Mutating a nanobody against an AB hydrolase-1 domain-containing protein

The target is an AB hydrolase-1 domain-containing protein.

Target sequence: MLFKTSDNVEINYQLTGKGKIIVLVNGFGAYQEIWSAQVPFLNKLEYQVLTYDHRNMGKSQRTEKGHTIERLTQDLNELTSFLKIKQAIFIGHSMGASIIFCLMKNNPKLVKQTLLIDQSPKMLNDENWKYGFMDYTKENYLKKCQERPRVHETYNGLNNNVYAKLMKAKKANPFNRKDNVDLLENHMSLDWRKVLETTTIPTTFFVAKESPYYREGYEKNLKQKNSRINSFIMSPTGHVIMAEIPQQFNIKLKDILK

Starting nanobody, numbered sequentially rather than by an antibody scheme: QVQLVESGGGLVQAGGSLRLSCAASGFVSSIYVTNWFRRAPGKEREFVAAITWRRGKTFYTDSVQGRFTISRDHAKNTVSLQMNSLRPEDTAVYYCAALTNGIFGSEFYWGQGTRVTVSA

In silico complex, binder last:
Amino acid sequence: MLFKTSDNVEINYQLTGKGKIIVLVNGFGAYQEIWSAQVPFLNKLEYQVLTYDHRNMGKSQRTEKGHTIERLTQDLNELTSFLKIKQAIFIGHSMGASIIFCLMKNNPKLVKQTLLIDQSPKMLNDENWKYGFMDYTKENYLKKCQERPRVHETYNGLNNNVYAKLMKAKKANPFNRKDNVDLLENHMSLDWRKVLETTTIPTTFFVAKESPYYREGYEKNLKQKNSRINSFIMSPTGHVIMAEIPQQFNIKLKDILK
Amino acid sequence: QVQLVESGGGLVQAGGSLRLSCAASGFVSSIYVTNWFRRAPGKEREFVAAITWRRGKTFYTDSVQGRFTISRDHAKNTVSLQMNSLRPEDTAVYYCAALTNGIFGSEFYWGQGTRVTVSA
Repeated sequence: MLFKTSDNVEINYQLTGKGKIIVLVNGFGAYQEIWSAQVPFLNKLEYQVLTYDHRNMGKSQRTEKGHTIERLTQDLNELTSFLKIKQAIFIGHSMGASIIFCLMKNNPKLVKQTLLIDQSPKMLNDENWKYGFMDYTKENYLKKCQERPRVHETYNGLNNNVYAKLMKAKKANPFNRKDNVDLLENHMSLDWRKVLETTTIPTTFFVAKESPYYREGYEKNLKQKNSRINSFIMSPTGHVIMAEIPQQFNIKLKDILK
Repeated sequence: QVQLVESGGGLVQAGGSLRLSCAASGFVSSIYVTNWFRRAPGKEREFVAAITWRRGKTFYTDSVQGRFTISRDHAKNTVSLQMNSLRPEDTAVYYCAALTNGIFGSEFYWGQGTRVTVSA
């Protein structure tokens, strides 16, 4: 299904099932098919599930416009308004979690509850923050973003069925990283800690024990400042928790949504 | 920066076997996963099988599960696809495709393909 944003960008989305609405928000360079182990599971729990591809990704239009977290958040605002969604549960992976942080700042009434998968609220390390993305700092990140990190993002690989669906999607709709380095740079530069420290929205972090990107500890830092923050350390898994260990993730997700 | 060359295609009767090979050169240490895709006449390329380079985890599309086996040889920088119990619907050009350093935010490096024809 297609939606056109206020700046004339076509966004591909899927809306399936019936019941309370859950919105699944992708990371950088990803595809809505990454959620293929969650959508049918949530539909069986009587949730209506919205997935979509960001601009420049998946089945959505390629464009030079709006390569910022703020624009991607506005795309989500406009999509939910178009679908007449007044409130929903938001689940975000990686950059998708940062889009949700931005949404919590800009339109908190839309967000009933949020679940966030392997994303620190601040990606650039400094002398007072060691929970950022790898060894990136404000001094080095522009250079480091030019090349993909030399790490394996998953621990033991994706679930087989999810992998097969993702390869089909990726072959059909290739991602061009070079055309999106500016989005990555914008994403890296943002600090969402104040949003999370002050939010009244129930917020759960899924922390990947074997993440190559983030060490654990940011979730405990946030919890000490805001009692609405909850977290679960998931293992064994790398960055893509919901697709690496979907059975364990889905069991925990079901418990949280009760 | 990675080059892939397929070999081992040919003509075989239904029920027969073929072994395809994908040789990698260039910056091969960056390879995260190698896939096989195929393109049947008049159709789009479809995923067939894959293997992760370091840990050897394998993936198969449903239609080849149990008939095809993917493997890797670190010493030769090759990935092989053993195709058994071949059917006429397996007729296609078979391509290997590598992803470097991960799945998200990466692009495929493609080989030029090798033709497999399965006669009835």

All structures and binding effects described here are computed, not measured.

Problem: Does F104L, in CDR3, make this nanobody a better binder?

Solution: Yes, it is predicted to. Phe104 rests against the target's Ala30, Ile34, Glu153, Leu166 and Val240, and its backbone hydrogen-bonds to Arg148 and Glu153. The smaller leucine keeps those bonds and suits the mostly nonpolar pocket, though it no longer reaches Ile34 or Leu166. Meanwhile, binder Glu107 gains a hydrogen bond to the backbone of target Arg177, which may account for the improvement. This variant becomes the current lead.

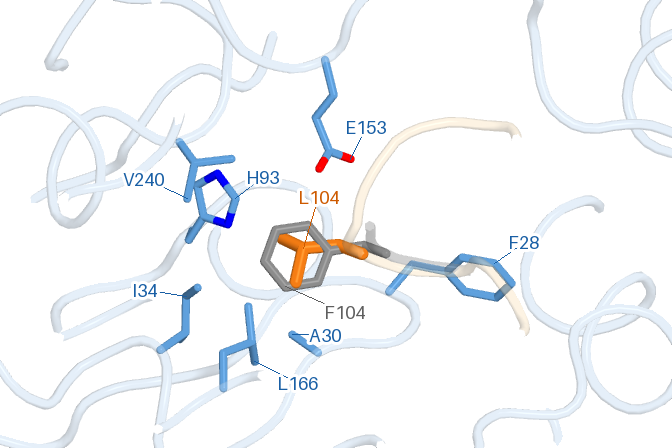
F104L, with the old side chain gray, the new one orange and target residues blue, including Ala30, Ile34, Glu153 and Val240. Each close-up shows one of several predicted models, with close polar atoms joined by dashes; the description keeps to bonds found in a majority of the models.

Problem: Choose one label for L104F+F108T, both in CDR3: beneficial, detrimental, or neutral.

Solution: Detrimental in the prediction, and strongly so. No reliable bound arrangement emerges. In the current lead, Phe108 lies against target Met167, Lys170 and Lys171, whose long side chains offer nonpolar surface that a short threonine would cover poorly. Since L104F only restores the starting residue, losing the ring at 108 probably does much of the damage.

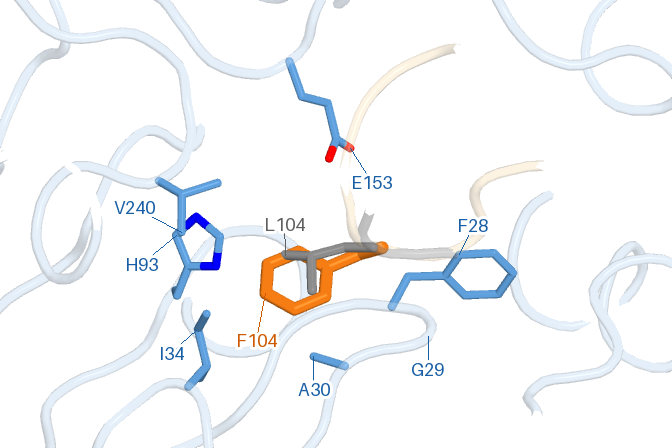
L104F among target residues including Gly29, Ala30, Ile34 and Val240.

Problem: Does N35S+R55K, in CDR1 and CDR2 respectively, weaken binding?

Solution: Yes, predicted binding falls sharply, and the nanobody's placement becomes uncertain. In the current lead, Asn35 hydrogen-bonds to target Tyr163, while Arg55 bonds to the backbone of target Tyr155 and touches Asn156. Both replacements look conservative, but both are shorter and may miss those partners. Their separate effects are unknown.

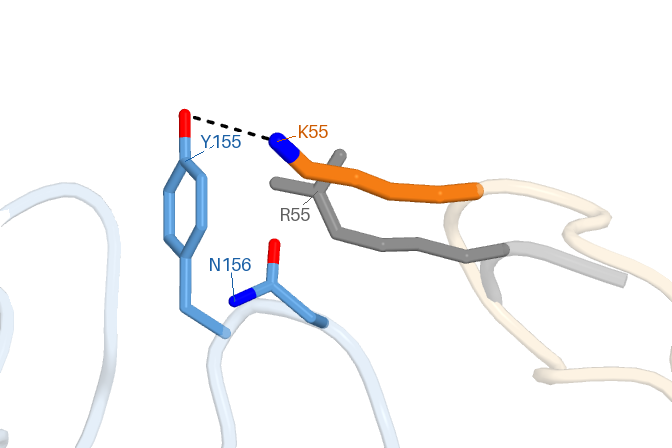
R55K beside target Tyr155 and Asn156.

Problem: Does N35Y on its own make a better binder?

Solution: No, a far worse one is predicted, with no dependable model of the complex. Asparagine makes its hydrogen bond to target Tyr163 with a compact amide. Tyrosine can hydrogen-bond too, but its hydroxyl sits beyond a bulky ring that probably does not fit here.

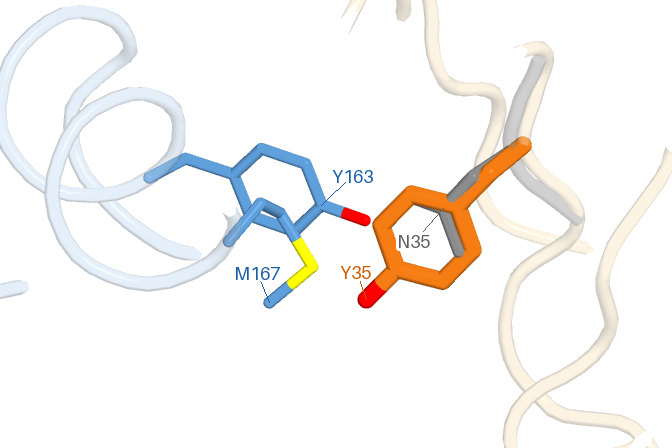
N35Y laid onto the earlier design's pose, near target Tyr163 and Met167.

Problem: Is F59P, in CDR2, beneficial, detrimental, or neutral?

Solution: Neutral, as modelled. Proline touches target Asn160 and Tyr163 just as phenylalanine does, and binder Lys57 picks up a contact with target Gly157. An aromatic ring therefore seems dispensable at this position. With no clear gain, the mutation is not carried forward.

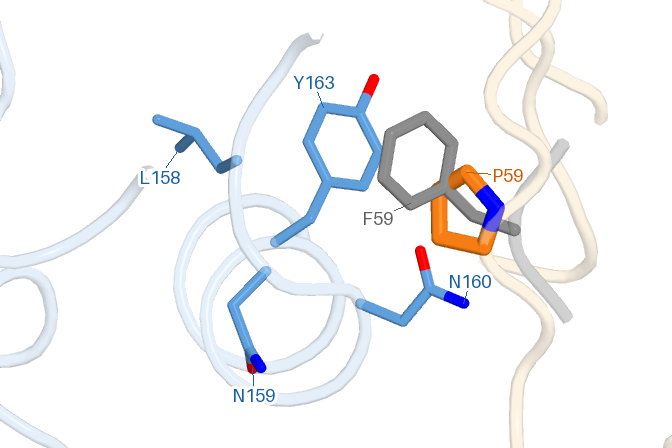
F59P next to target Asn160 and Tyr163.

Problem: Does the CDR3 pair N101V+E107R weaken binding?

Solution: Yes, the computed loss is large, and no trustworthy pose remains. In the current lead, Asn101 leans on target Arg148 and bonds to it through its own backbone, while Glu107 bonds to the backbone of target Arg177. Branched valine may distort the loop, and reversing the charge at 107 may bring repulsion from Arg177. Either or both could be responsible.

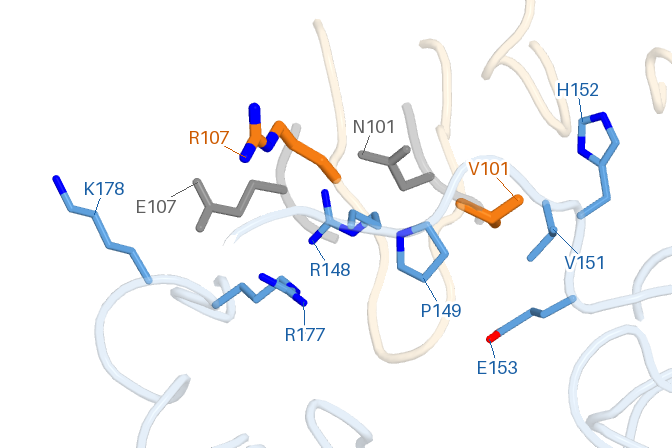
N101V+E107R with target residues including Arg148, Pro149 and Arg177.

Problem: Does F59L, in CDR2, improve the binder?

Solution: No, it is expected to bind far more weakly. The packing of Phe59 against target Asn160 and Tyr163 gives way to a complex too uncertain to interpret. Losing aromaticity cannot be the whole reason, because proline is tolerated. Leucine's branched shape might matter, but the contacts do not explain the difference.

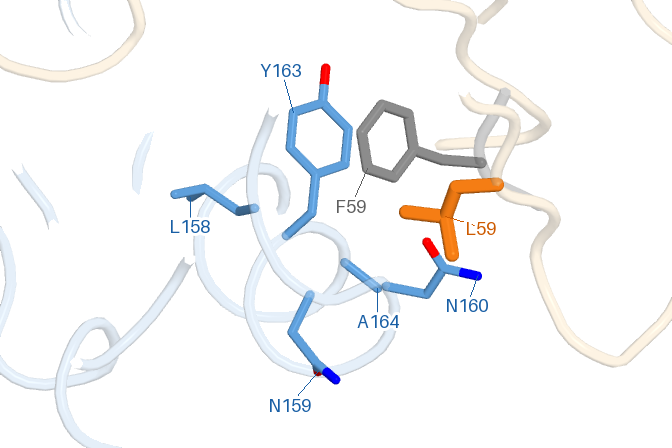
F59L near target Asn160, Tyr163 and Ala164.

Problem: Which label fits S29F, in CDR1: beneficial, detrimental, or neutral?

Solution: Detrimental, by a wide predicted margin. Neither serine nor phenylalanine keeps a consistent contact with the target, and binder Asn101 even gains a hydrogen bond to the backbone of target Pro149. The contacts leave this loss unexplained, although a large hydrophobic group could alter the shape of CDR1.

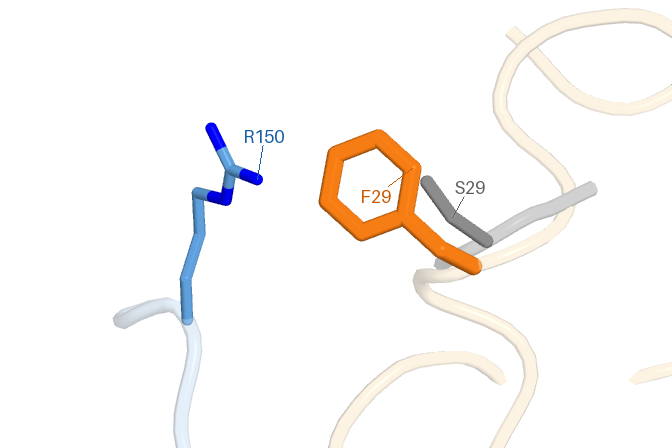
S29F shown with target Arg150.

Problem: Does A50G+L104F, in CDR2 and CDR3 respectively, weaken binding?

Solution: No, it is predicted to strengthen it. Glycine gives up alanine's contact with target Tyr163, and the restored Phe104 regains target Ile34 and Leu166, adding Gly29 while losing Val240. Binder Lys57 now touches target Gly157 and the backbone of binder Tyr60 bonds to target Asn160, although the bond from binder Glu107 to target Arg177 disappears.

This variant differs from the starting nanobody only by A50G, yet it beats a design that already outranks the start, so the credit goes to glycine. Removing a methyl group may let CDR2 settle more comfortably against the target. The current lead now has Gly50 and Phe104.

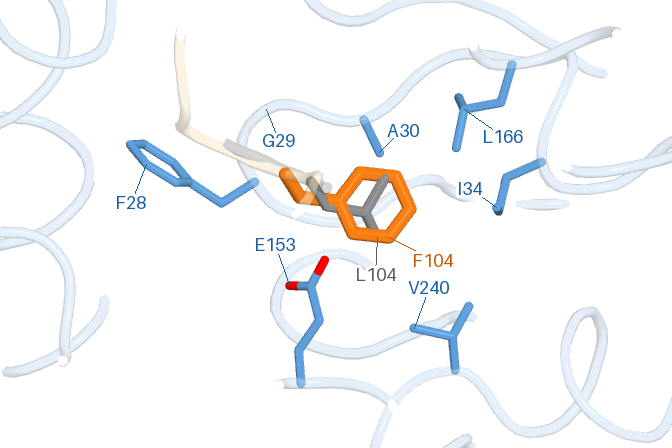
L104F surrounded by target residues including Gly29, Ala30, Ile34 and Leu166.

Problem: Does G102R, in CDR3, make this a better binder?

Solution: No, a much worse one in the prediction, without a credible bound position. Gly102 only grazes target Arg148 and Glu153. An arginine might pair with that glutamate, but it also brings bulk and positive charge toward Arg148 and removes glycine's backbone freedom. Any of these costs could dominate.

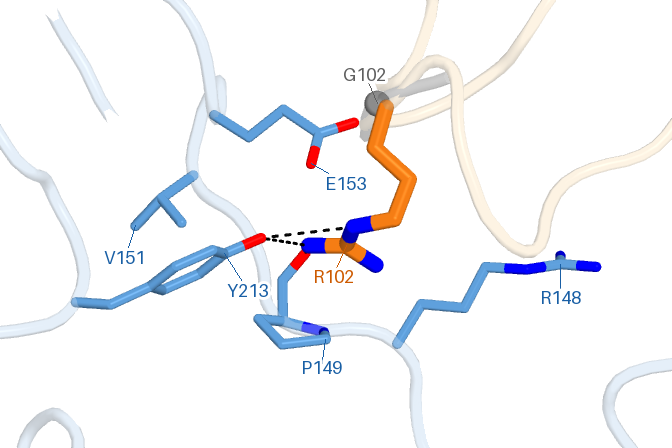
G102R near target Arg148, Pro149 and Glu153.

Problem: Choose one label for Y32R, in CDR1: beneficial, detrimental, or neutral.

Solution: Detrimental, with a steep computed drop and no settled binding mode. Tyr32 does two jobs in the current lead, lying against target His152 and hydrogen-bonding to Thr154. Arginine can donate hydrogen bonds, but its flexible, charged chain is probably a poor substitute for a rigid ring tipped with a hydroxyl.

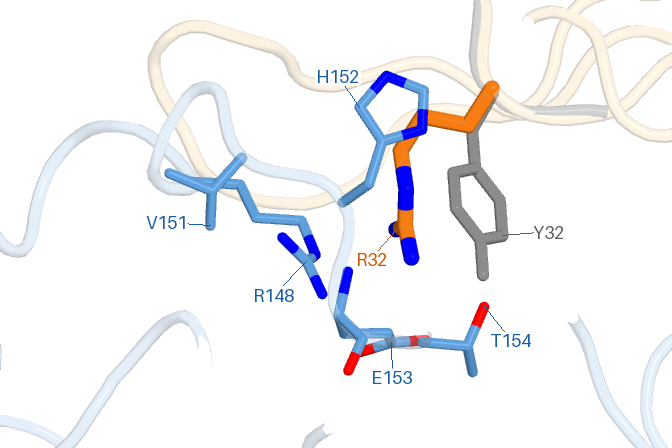
Y32R laid onto the earlier design's pose, beside target His152 and Thr154.

Problem: Does N35V+F59M, spanning CDR1 and CDR2, weaken binding?

Solution: Yes, greatly, according to the prediction, which cannot place the nanobody reliably. Both original residues engage target Tyr163. Valine's side chain cannot make the hydrogen bond that Asn35 provides, and methionine may not reproduce the packing of Phe59. The pair cannot be separated, though the result matches the other variants that replace Asn35.

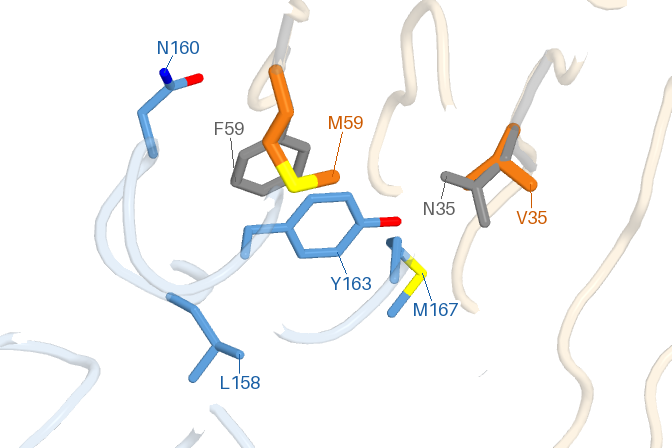
N35V+F59M laid onto the earlier design's pose, around target Asn160, Tyr163 and Met167.

Problem: Does I103Y+F104W, which enlarges neighboring CDR3 residues, make a better binder?

Solution: No, predicted binding is far weaker. Tyr103 keeps isoleucine's contacts with target Leu158, Tyr163 and Leu166 and adds Thr154 and Met167. Trp104 still occupies the pocket by target Ala30 and Ile34, but loses its backbone hydrogen bonds to Arg148 and Glu153. The combined bulk may push the loop out of line, so touching more of the target need not mean fitting it better.

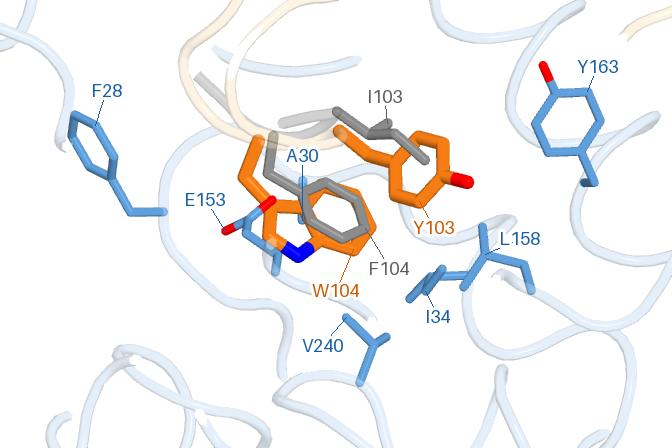
I103Y+F104W among target residues including Ile34, Glu153, Leu158 and Tyr163.

Problem: Is F104M beneficial, detrimental, or neutral?

Solution: Detrimental, as computed. Methionine retains target Ala30, Ile34 and Glu153 and reaches Val240, but loses Gly29, Leu166 and the backbone bond to Arg148. Elsewhere, binder Tyr32 adds packing against target Thr154, while binder Tyr60 loses its bond to target Asn160. A flexible chain may anchor CDR3 less firmly than phenylalanine or leucine does.

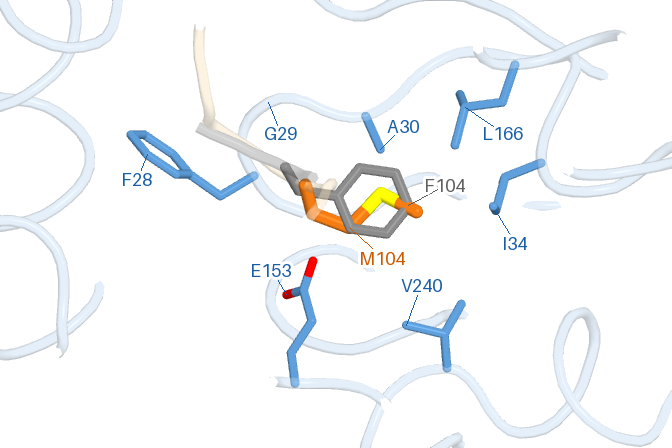
F104M with target residues including Ala30, Ile34, Leu166 and Val240.

Problem: Does G105D, in CDR3, weaken binding?

Solution: No, it strengthens modelled binding. Gly105 makes only glancing contact with target Gly29, Arg148, Phe175 and Arg177. Aspartate settles against target Phe28 and Arg177, forms a salt bridge with Arg177, and bonds through its backbone to Arg148. That charge pairing seems to outweigh the nearness of the target's negative Glu153.

The loop adjusts as well: the backbone of binder Phe104 trades its bond to target Arg148 for one to Lys170, and binder Ile103 loses touch with target Tyr163. G105D joins A50G in the current lead.

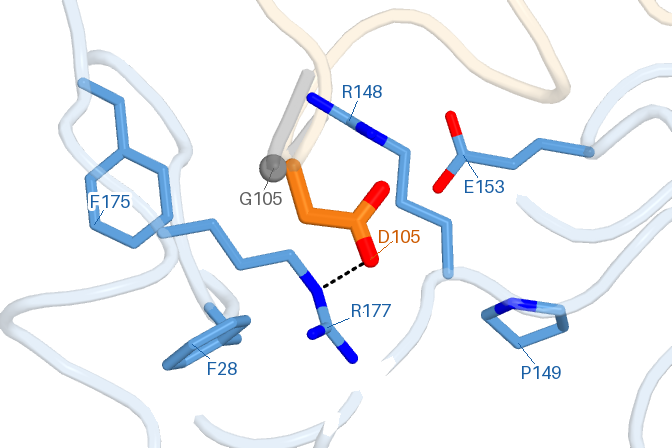
G105D beside target Phe28, Arg148, Glu153 and Arg177.

Problem: Does D105L make the binder better?

Solution: No, it is predicted to be far worse. Leucine touches target Phe28 and Arg148, but the salt bridge and the backbone hydrogen bond are gone, and binder Arg54 loses contact with target His152. Because leucine is roughly aspartate's shape, the position appears to reward negative charge more than filled space.

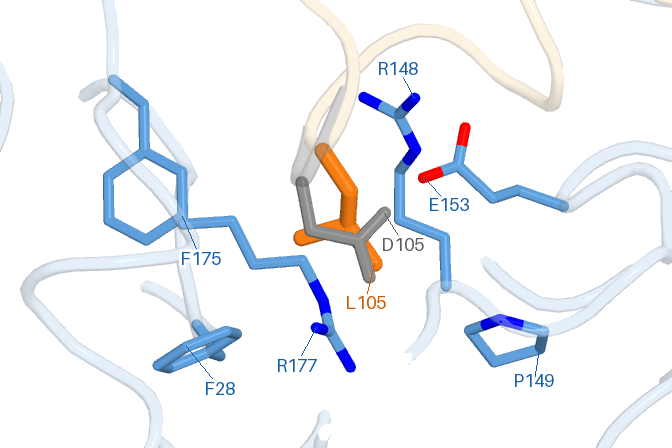
D105L beside target Phe28, Arg148 and Arg177.

The best design overall carries A50G+G105D. It has a confidently modelled interface and is predicted to bind far better than the starting nanobody.

Final sequence: QVQLVESGGGLVQAGGSLRLSCAASGFVSSIYVTNWFRRAPGKEREFVAGITWRRGKTFYTDSVQGRFTISRDHAKNTVSLQMNSLRPEDTAVYYCAALTNGIFDSEFYWGQGTRVTVSA

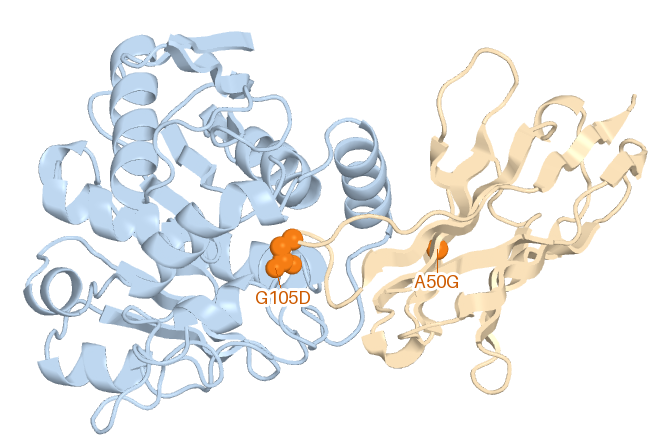
The whole final complex, with the target pale blue, the binder pale orange and the side chains that differ from the start as orange spheres.

What, then, does this target want? The predictions favor a CDR3 that combines hydrophobic packing with backbone hydrogen bonds: Ile103 against target Leu158 and Leu166, Phe104 in the pocket around target Ala30, Ile34 and Val240, and Phe108 across target Met167 and Lys170. Leucine also serves well at 104, at least alongside binder Ala50. Next to that anchor, they favor an acidic Asp105 facing target Arg177.

Outside CDR3, they favor tiny Gly50, aromatic Tyr32 against target His152 and Thr154, and the compact amide of Asn35 bonded to target Tyr163. Binder position 59 accepts phenylalanine or proline, but not leucine. The predictions argue against arginine at binder positions 32 and 102, phenylalanine at 29, methionine at 104, enlarging 103 and 104 together, and exchanging the charge at 105 for a nonpolar side chain.